# Reshaping a nanobody interface with an SCP domain-containing protein

The target was an SCP domain-containing protein from Planctomycetaceae, possibly just one domain of it: MTRMKLRGMVLSLFGCAVLFMGAESGTESKPLTEYKLIQQMYASATNHRARSGMFAQQLDEDLCRQAQAWANNMANRNMMYHGGGEQVVGRGYGSPEACVQGWINSPGHRMWVLGGNGRCGFGVQRSWSGQWYYAGVFR

The starting binder was a 116-residue nanobody: QLQLVESGGGLVQAGGSMRLSCAASGSISGYPMGWHRQAPGKQRELVAAIRGGVTSYDDSVKGRFTISRDNTKNTVYLQMNSLKVEDTAVYYCARWDNARGVYAYWGQGTQVTVSS

Predicted complex (target, then binder):
Amino acid sequence: MTRMKLRGMVLSLFGCAVLFMGAESGTESKPLTEYKLIQQMYASATNHRARSGMFAQQLDEDLCRQAQAWANNMANRNMMYHGGGEQVVGRGYGSPEACVQGWINSPGHRMWVLGGNGRCGFGVQRSWSGQWYYAGVFR
Amino acid sequence: QLQLVESGGGLVQAGGSMRLSCAASGSISGYPMGWHRQAPGKQRELVAAIRGGVTSYDDSVKGRFTISRDNTKNTVYLQMNSLKVEDTAVYYCARWDNARGVYAYWGQGTQVTVSS
């Protein structure tokens, strides 16, 4: 058990897929569900759901880790595509709110953001090129 | 650890050209590299980036600036043509950290001053 005081947590920090998940040191990493940009994604999605008469989904730490890993993968390759279990992806939006609105404006993406799944997770990452990448996982 | 040293800055007249160099103390092969700049009173901004021959440019410099690299010399270049007074800034070389997903290694910067 490391200084992080995490019971059984295993950190896999290889390749380009994992950011901000260090095996540190004297302070614990905060959960992805608490990151400002991810919270902005979640708040925007929840507001759209409320306007549609739908209950908020649960922002889930494991789904955020999956979404963030895919956002990191896209950012490292500077290329938008699916392949990591995510249902929605975004590129080039100037804010989390703009990305969520873009998904809502697209029927294929809207079905996930306004869908019947009870849990969600989001990832947000800026690339080496300056481009922003977004991912959403719903279950 | 990795050190990045910029050179080639100075004073140049508008319309002129200048080439910046960034020498790395270790290998840069396989890592994205970027030139950033910070004008007085402004936030640092990405100007040009390169990874494996793929380049990206800020709109304000597209068509005027060219980023290139020589992995055998561990050096990155920024060719700046048709310089404008608005290009006046401290220019920084930086290396991307794939694991952290940020530019994590920075040079000290080189001043470019474009006079009208």
């Amino acid at each position: 058990m490391t200084r992080m005081k995490l019971r059984g947590m295993v950190l896999s920090l290889f390749g380009c897929a994992v950011l901000f998940m260090g095996a540190e040191s004297g302070t614990e990493s905060k959960p992805l569900t608490e990151y400002k940009l991810i919270q902005q994604m979640y708040a925007s999605a929840t507001n759209h759901r409320a306007r549609s008469g739908m209950f908020a989904q649960q922002l889930d730490e494991d789904l955020c880790r999956q979404a963030q890993a895919w956002a990191n993968n896209m950012a490292n390759r500077n290329m938008m595509y699916h392949g990591g279990g995510e249902q929605v992806v975004g590129r080039g939006y100037g804010s989390p709110e703009a990305c969520v609105q873009g998904w809502i404006n697209s029927p294929g993406h809207r079905m996930w953001v306004l869908g019947g799944n009870g849990r969600c997770g989001f990832g947000v990452q800026r690339s080496w090129s300056g481009q922003w990448y977004y991912a959403g996982v719903f279950r | 650890q990795l050190q990045l040293v910029e050179s080639g800055g100075g004073l140049v007249q508008a319309g002129g050209s200048m080439r910046l160099s960034c020498a790395a103390s270790g290998s840069i092969s396989g890592y994205p590299m970027g030139w950033h700049r910070q004008a007085p009173g402004k936030q640092r901004e990405l100007v040009a980036a390169i990874r494996g021959g793929v380049t990206s440019y800020d709109d304000s410099v597209k068509g005027r600036f060219t980023i290139s690299r020589d992995n055998t010399k561990n050096t990155v270049y920024l060719q700046m043509n048709s310089l404008k007074v608005e290009d006046t800034a401290v220019y920084y070389c930086a290396r991307w950290d794939n694991a952290r997903g940020v530019y994590a290694y920075w040079g000290q910067g080189t001043q470019v001053t474009v006079s009208s």

Residues are numbered sequentially along each chain, not by an antibody convention. All structures and effects on binding described here were computed, and none was measured in a laboratory.

The site comprised a target helix carrying N76 and a strand and loop running from Q125 to G130. Binder residues P32, A49, R51, W96 and Y103 surrounded target W128, while L46 and S56 lay against target S129. Binder R51, W96 and N98 made hydrogen bonds with target N76.

## CDR3 beside the target helix

The first step, G101F in CDR3, was predicted to strengthen binding. Glycine had offered only a backbone hydrogen bond to target Q125, whereas phenylalanine rested against target N72, A75, N76 and Q125. The pose shifted, and both that bond and the one from binder W96 to target N76 were lost. The added packing probably outweighed them, and this variant became the parent sequence.

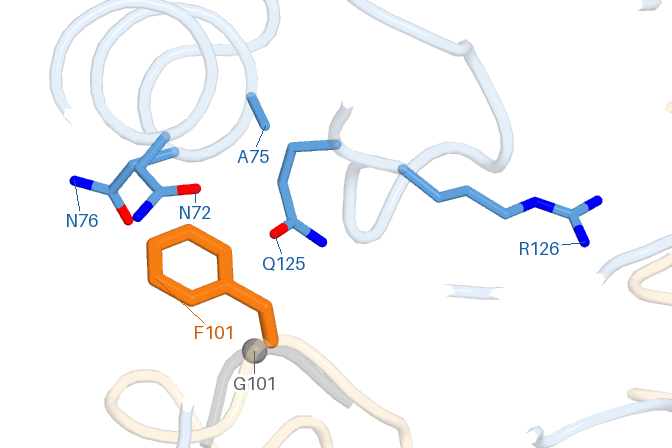
G101F near target N72, A75, N76 and Q125, with the old binder laid onto the new pose, the old residue gray, the new one orange and the target blue. Each close-up shows one of several predicted models, with close polar atoms joined by dashes; some don't hold up in repeat predictions, and the text doesn't count them.

Next door, R100V left the modelled interaction about as strong as before. Neither the charged arginine nor the small, hydrophobic valine held a steady target contact. The pose moved and binder F101 gained a backbone hydrogen bond to target Q125, without evident benefit. The parent sequence was kept.

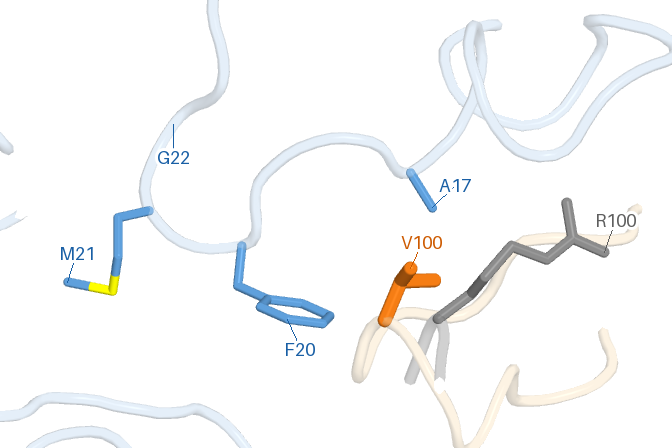
R100V, shown with target A17, F20, M21 and G22.

## CDR1 and CDR3

M33I, in CDR1, was predicted to be tolerated but brought no gain, so it was not adopted. Methionine and isoleucine both lacked lasting contact with the target, which fitted the neutral result.

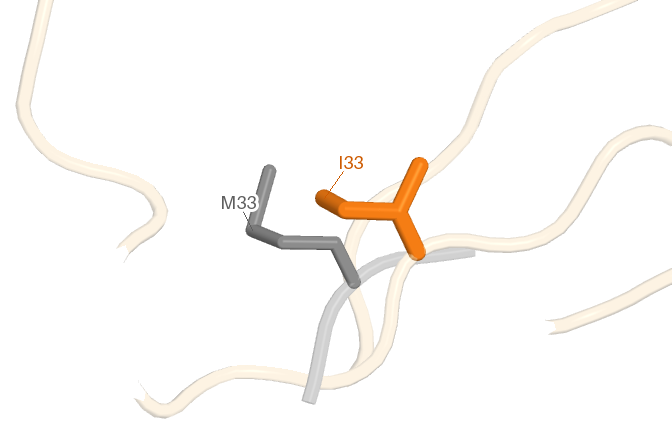
M33I, with no target residue close enough to be drawn.

With Y103G, the modelled interaction got far weaker. This CDR3 tyrosine had packed against target W128 and hydrogen-bonded to its backbone. Glycine has neither ring nor hydroxyl, a likely cause of the loss, although the variant could not be placed reliably on the target. Y103 stayed.

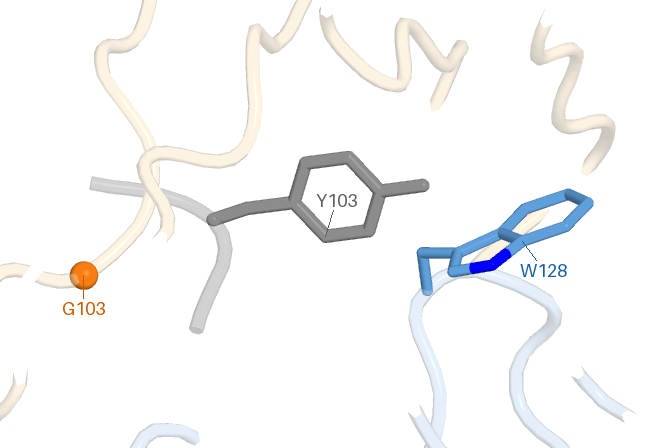
Y103G beside target W128, with the variant laid onto the parent's pose.

W96S, also in CDR3, scored far below the parent sequence and was discarded. The broad tryptophan ring had covered target S127 and W128, a surface that a small, polar serine presumably could not span. No trustworthy pose emerged to show the new contacts.

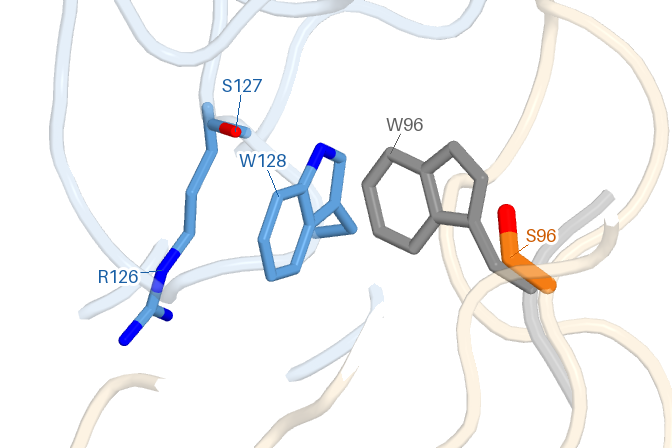
W96S on the parent's pose, with target R126, S127 and W128.

R100M scored about level with the parent sequence, which remained in place. Methionine, like arginine, made no persistent target contact. In the shifted pose, binder W96 and the N98 backbone gained hydrogen bonds to target N76, and the F101 backbone gained one to target Q125. Extra hydrogen bonds in a model thus did not guarantee stronger predicted binding.

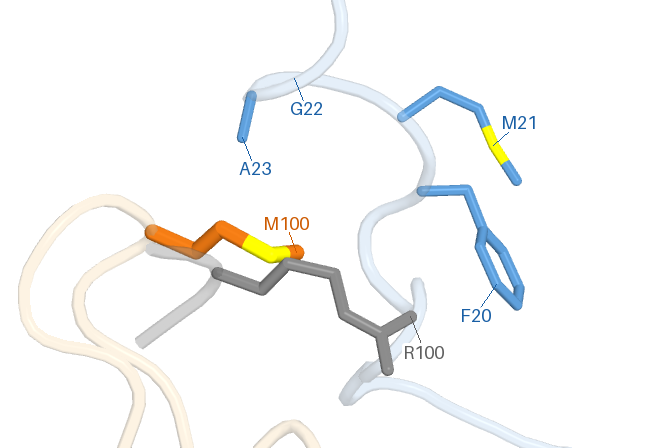
R100M, shown with target F20, M21, G22 and A23.

The CDR1 mutation P32L was predicted to destabilize the complex severely. Proline had sat against target W128, while the leucine variant's position was too uncertain to interpret. The compact proline ring may have both fitted the space and restrained the loop, and it was retained.

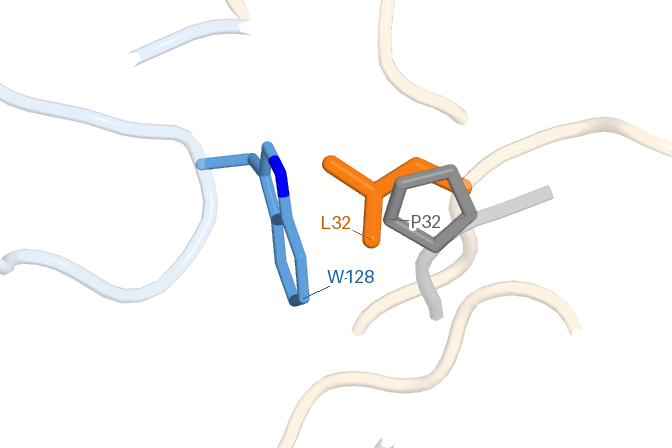
P32L beside target W128.

W96L was predicted to be highly damaging and was set aside. No dependable arrangement replaced the one in which tryptophan met target S127 and W128. Since leucine is hydrophobic but smaller and not flat, hydrophobicity alone seemed insufficient here.

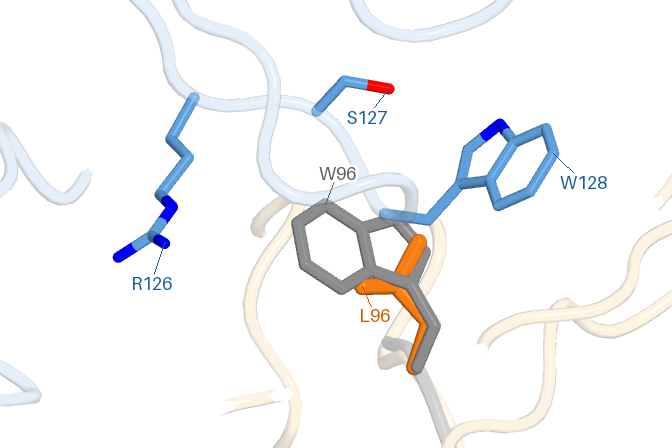
W96L on the parent's pose, with target R126, S127 and W128.

## Contacts at target N76 and S129

The modelled interaction got stronger with N98F in CDR3. Asparagine had only grazed target N76, whereas phenylalanine packed against it. Binder W96 also gained packing with target R126, and the F101 backbone formed a hydrogen bond to that residue. An aromatic ring can lie against a polar amide, so fuller coverage of N76 plausibly helped. N98F joined G101F in the parent sequence.

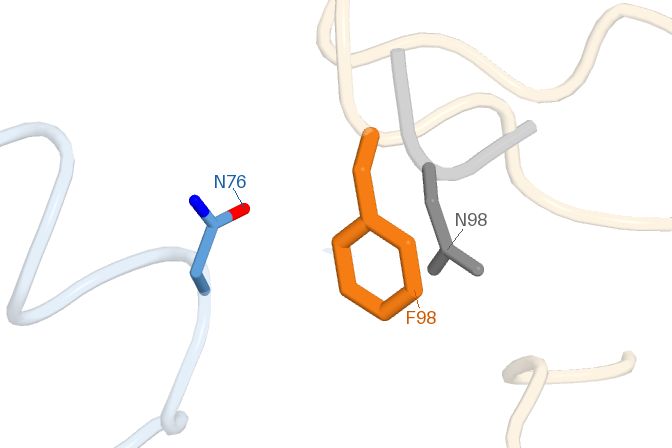
N98F beside target N76.

In CDR2, S56T made no appreciable difference to predicted binding and was not carried forward. Serine had touched target S129 and hydrogen-bonded to its backbone. Threonine, with its extra methyl group, kept only the packing in a shifted pose, suggesting that the bond was dispensable.

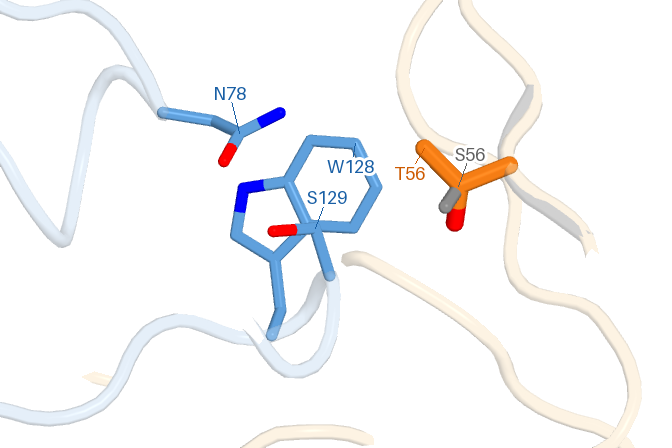
S56T near target N78, W128 and S129, with the old binder laid onto the new pose.

## CDR3 along the target strand

W96Y was predicted to weaken binding. Tyrosine still met target S127 and W128 but no longer reached R126. The pose changed, and binder F101 lost its backbone hydrogen bond to target R126. The smaller ring apparently replaced tryptophan only in part, so the parent sequence stood.

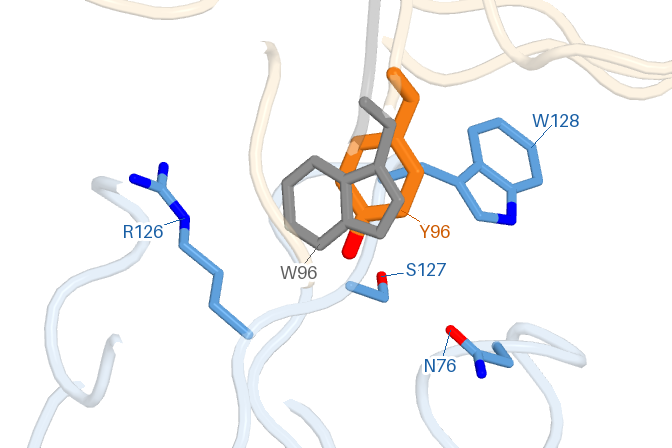
W96Y with target N76, R126, S127 and W128.

At the same position, W96F scored far below the parent sequence and was dropped. Of target R126, S127 and W128, phenylalanine contacted only W128. As the binder shifted, F101 lost its packing with target N76 and its backbone bond to R126. The contrast with tyrosine hinted that reach or a polar group mattered in addition to an aromatic ring.

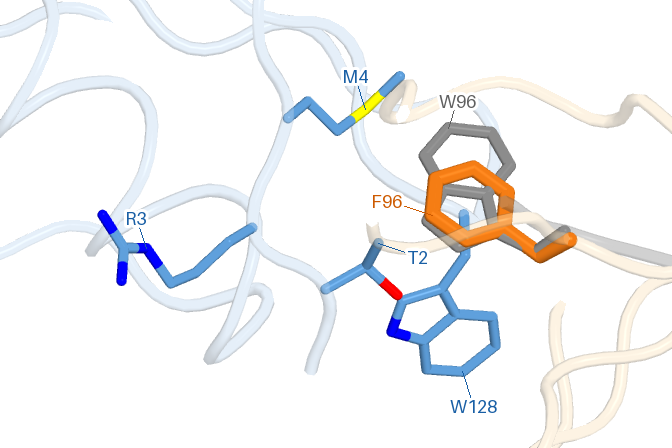
W96F with target T2, R3, M4 and W128, the old binder laid onto the new pose.

F101T was predicted to be advantageous. Threonine kept the packing with target N72 and Q125, gave up A75 and N76, and moved its backbone hydrogen bond from target R126 to Q125. In the new pose, binder W96 lost contact with target R126, but W96 and the F98 backbone both gained hydrogen bonds to target N76.

Threonine may have offered packing that glycine lacked while leaving its neighbors more room than phenylalanine did. Similar hydrogen bonds had brought no gain with R100M, so they were unlikely to be the whole explanation. The parent sequence now carried N98F/G101T relative to the start.

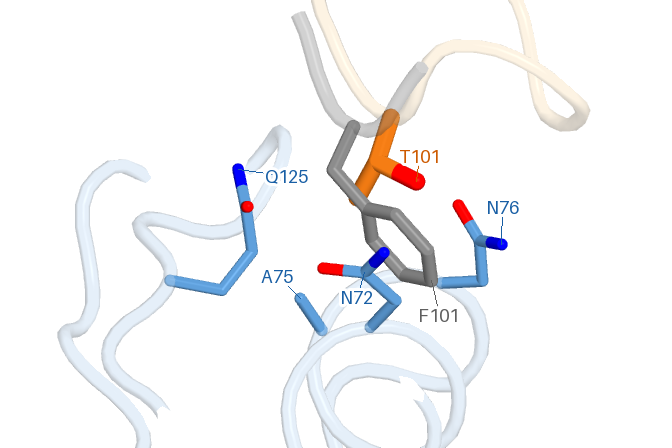
F101T near target N72, A75, N76 and Q125, with the old binder laid onto the new pose.

## CDR3 around target W128

Y103L was predicted to weaken binding greatly and was rejected. Tyrosine had supplied packing against target W128 and a hydrogen bond to its backbone, whereas the leucine variant had no reliable placement. Together with Y103G, this pointed to a need for the ring, the hydroxyl or both.

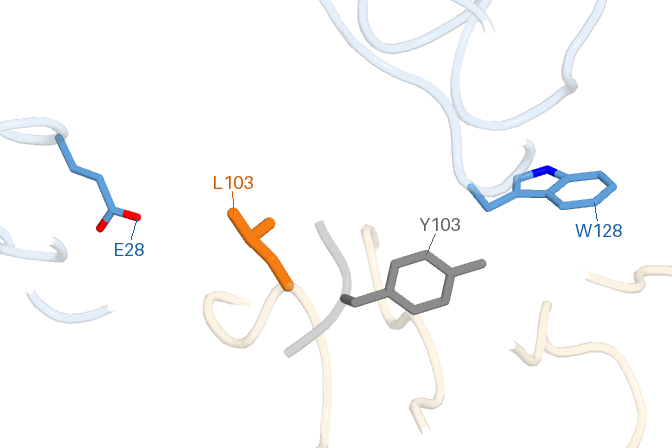
Y103L beside target W128, with the variant laid onto the parent's pose.

W96Y, repeated in the updated parent sequence, made the modelled interaction far weaker. Tyrosine preserved the hydrogen bond to target N76 and the contact with W128, but lost S127 as the pose moved. The bond evidently could not stand in for the larger ring, and W96 remained. The penalty exceeded that of the earlier W96Y step, showing that a mutation's predicted cost can depend on its neighbors.

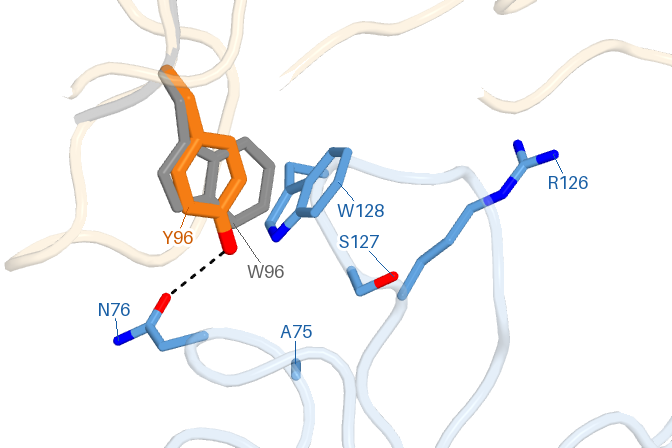
W96Y near target A75, N76, R126, S127 and W128, with the old binder laid onto the new pose.

W96V was predicted to destabilize the complex sharply, leaving the parent sequence unchanged. In an altered pose, valine touched target W128 but lost the S127 packing and the N76 hydrogen bond. Its short, nonpolar side chain probably could not bridge strand and helix.

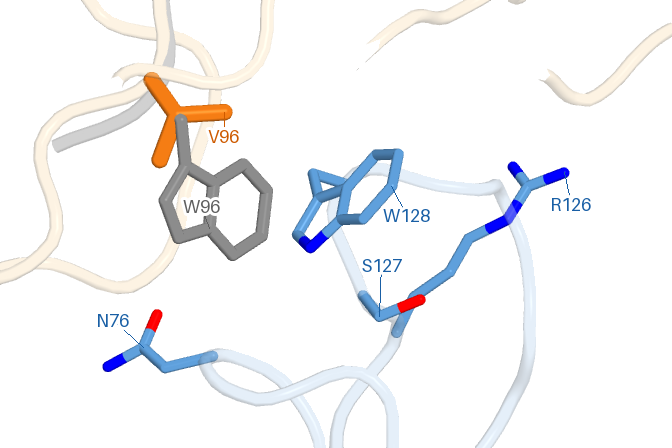
W96V with target N76, R126, S127 and W128.

## The whole interface

The best design, N98F/G101T, scored far above the starting nanobody and had a confidently predicted interface: QLQLVESGGGLVQAGGSMRLSCAASGSISGYPMGWHRQAPGKQRELVAAIRGGVTSYDDSVKGRFTISRDNTKNTVYLQMNSLKVEDTAVYYCARWDFARTVYAYWGQGTQVTVSS

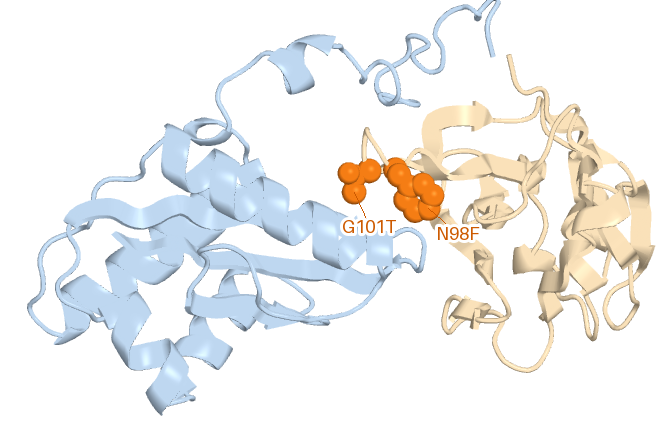
The final complex, with the target pale blue, the binder pale orange and the side chains changed by N98F/G101T as orange spheres.

The predictions favored a binder that enclosed target W128 while also engaging the helix at N76. They called for tryptophan at binder position 96, tyrosine at 103 and proline at 32, where every replacement tried was damaging. Binder A49, R51 and V54 also lined target W128, and L46 met target S129, but these positions were not varied.

The predicted gains came from an aromatic ring at binder position 98, against target N76, and a compact threonine at 101, against target N72 and Q125. Phenylalanine at 101 was preferred to glycine but not to threonine. The mutations tried at 33, 56 and 100 offered nothing. Above all, the predictions argued against shrinking the aromatic side chains around target W128, putting leucine at binder position 32, or judging a mutation by added contacts alone.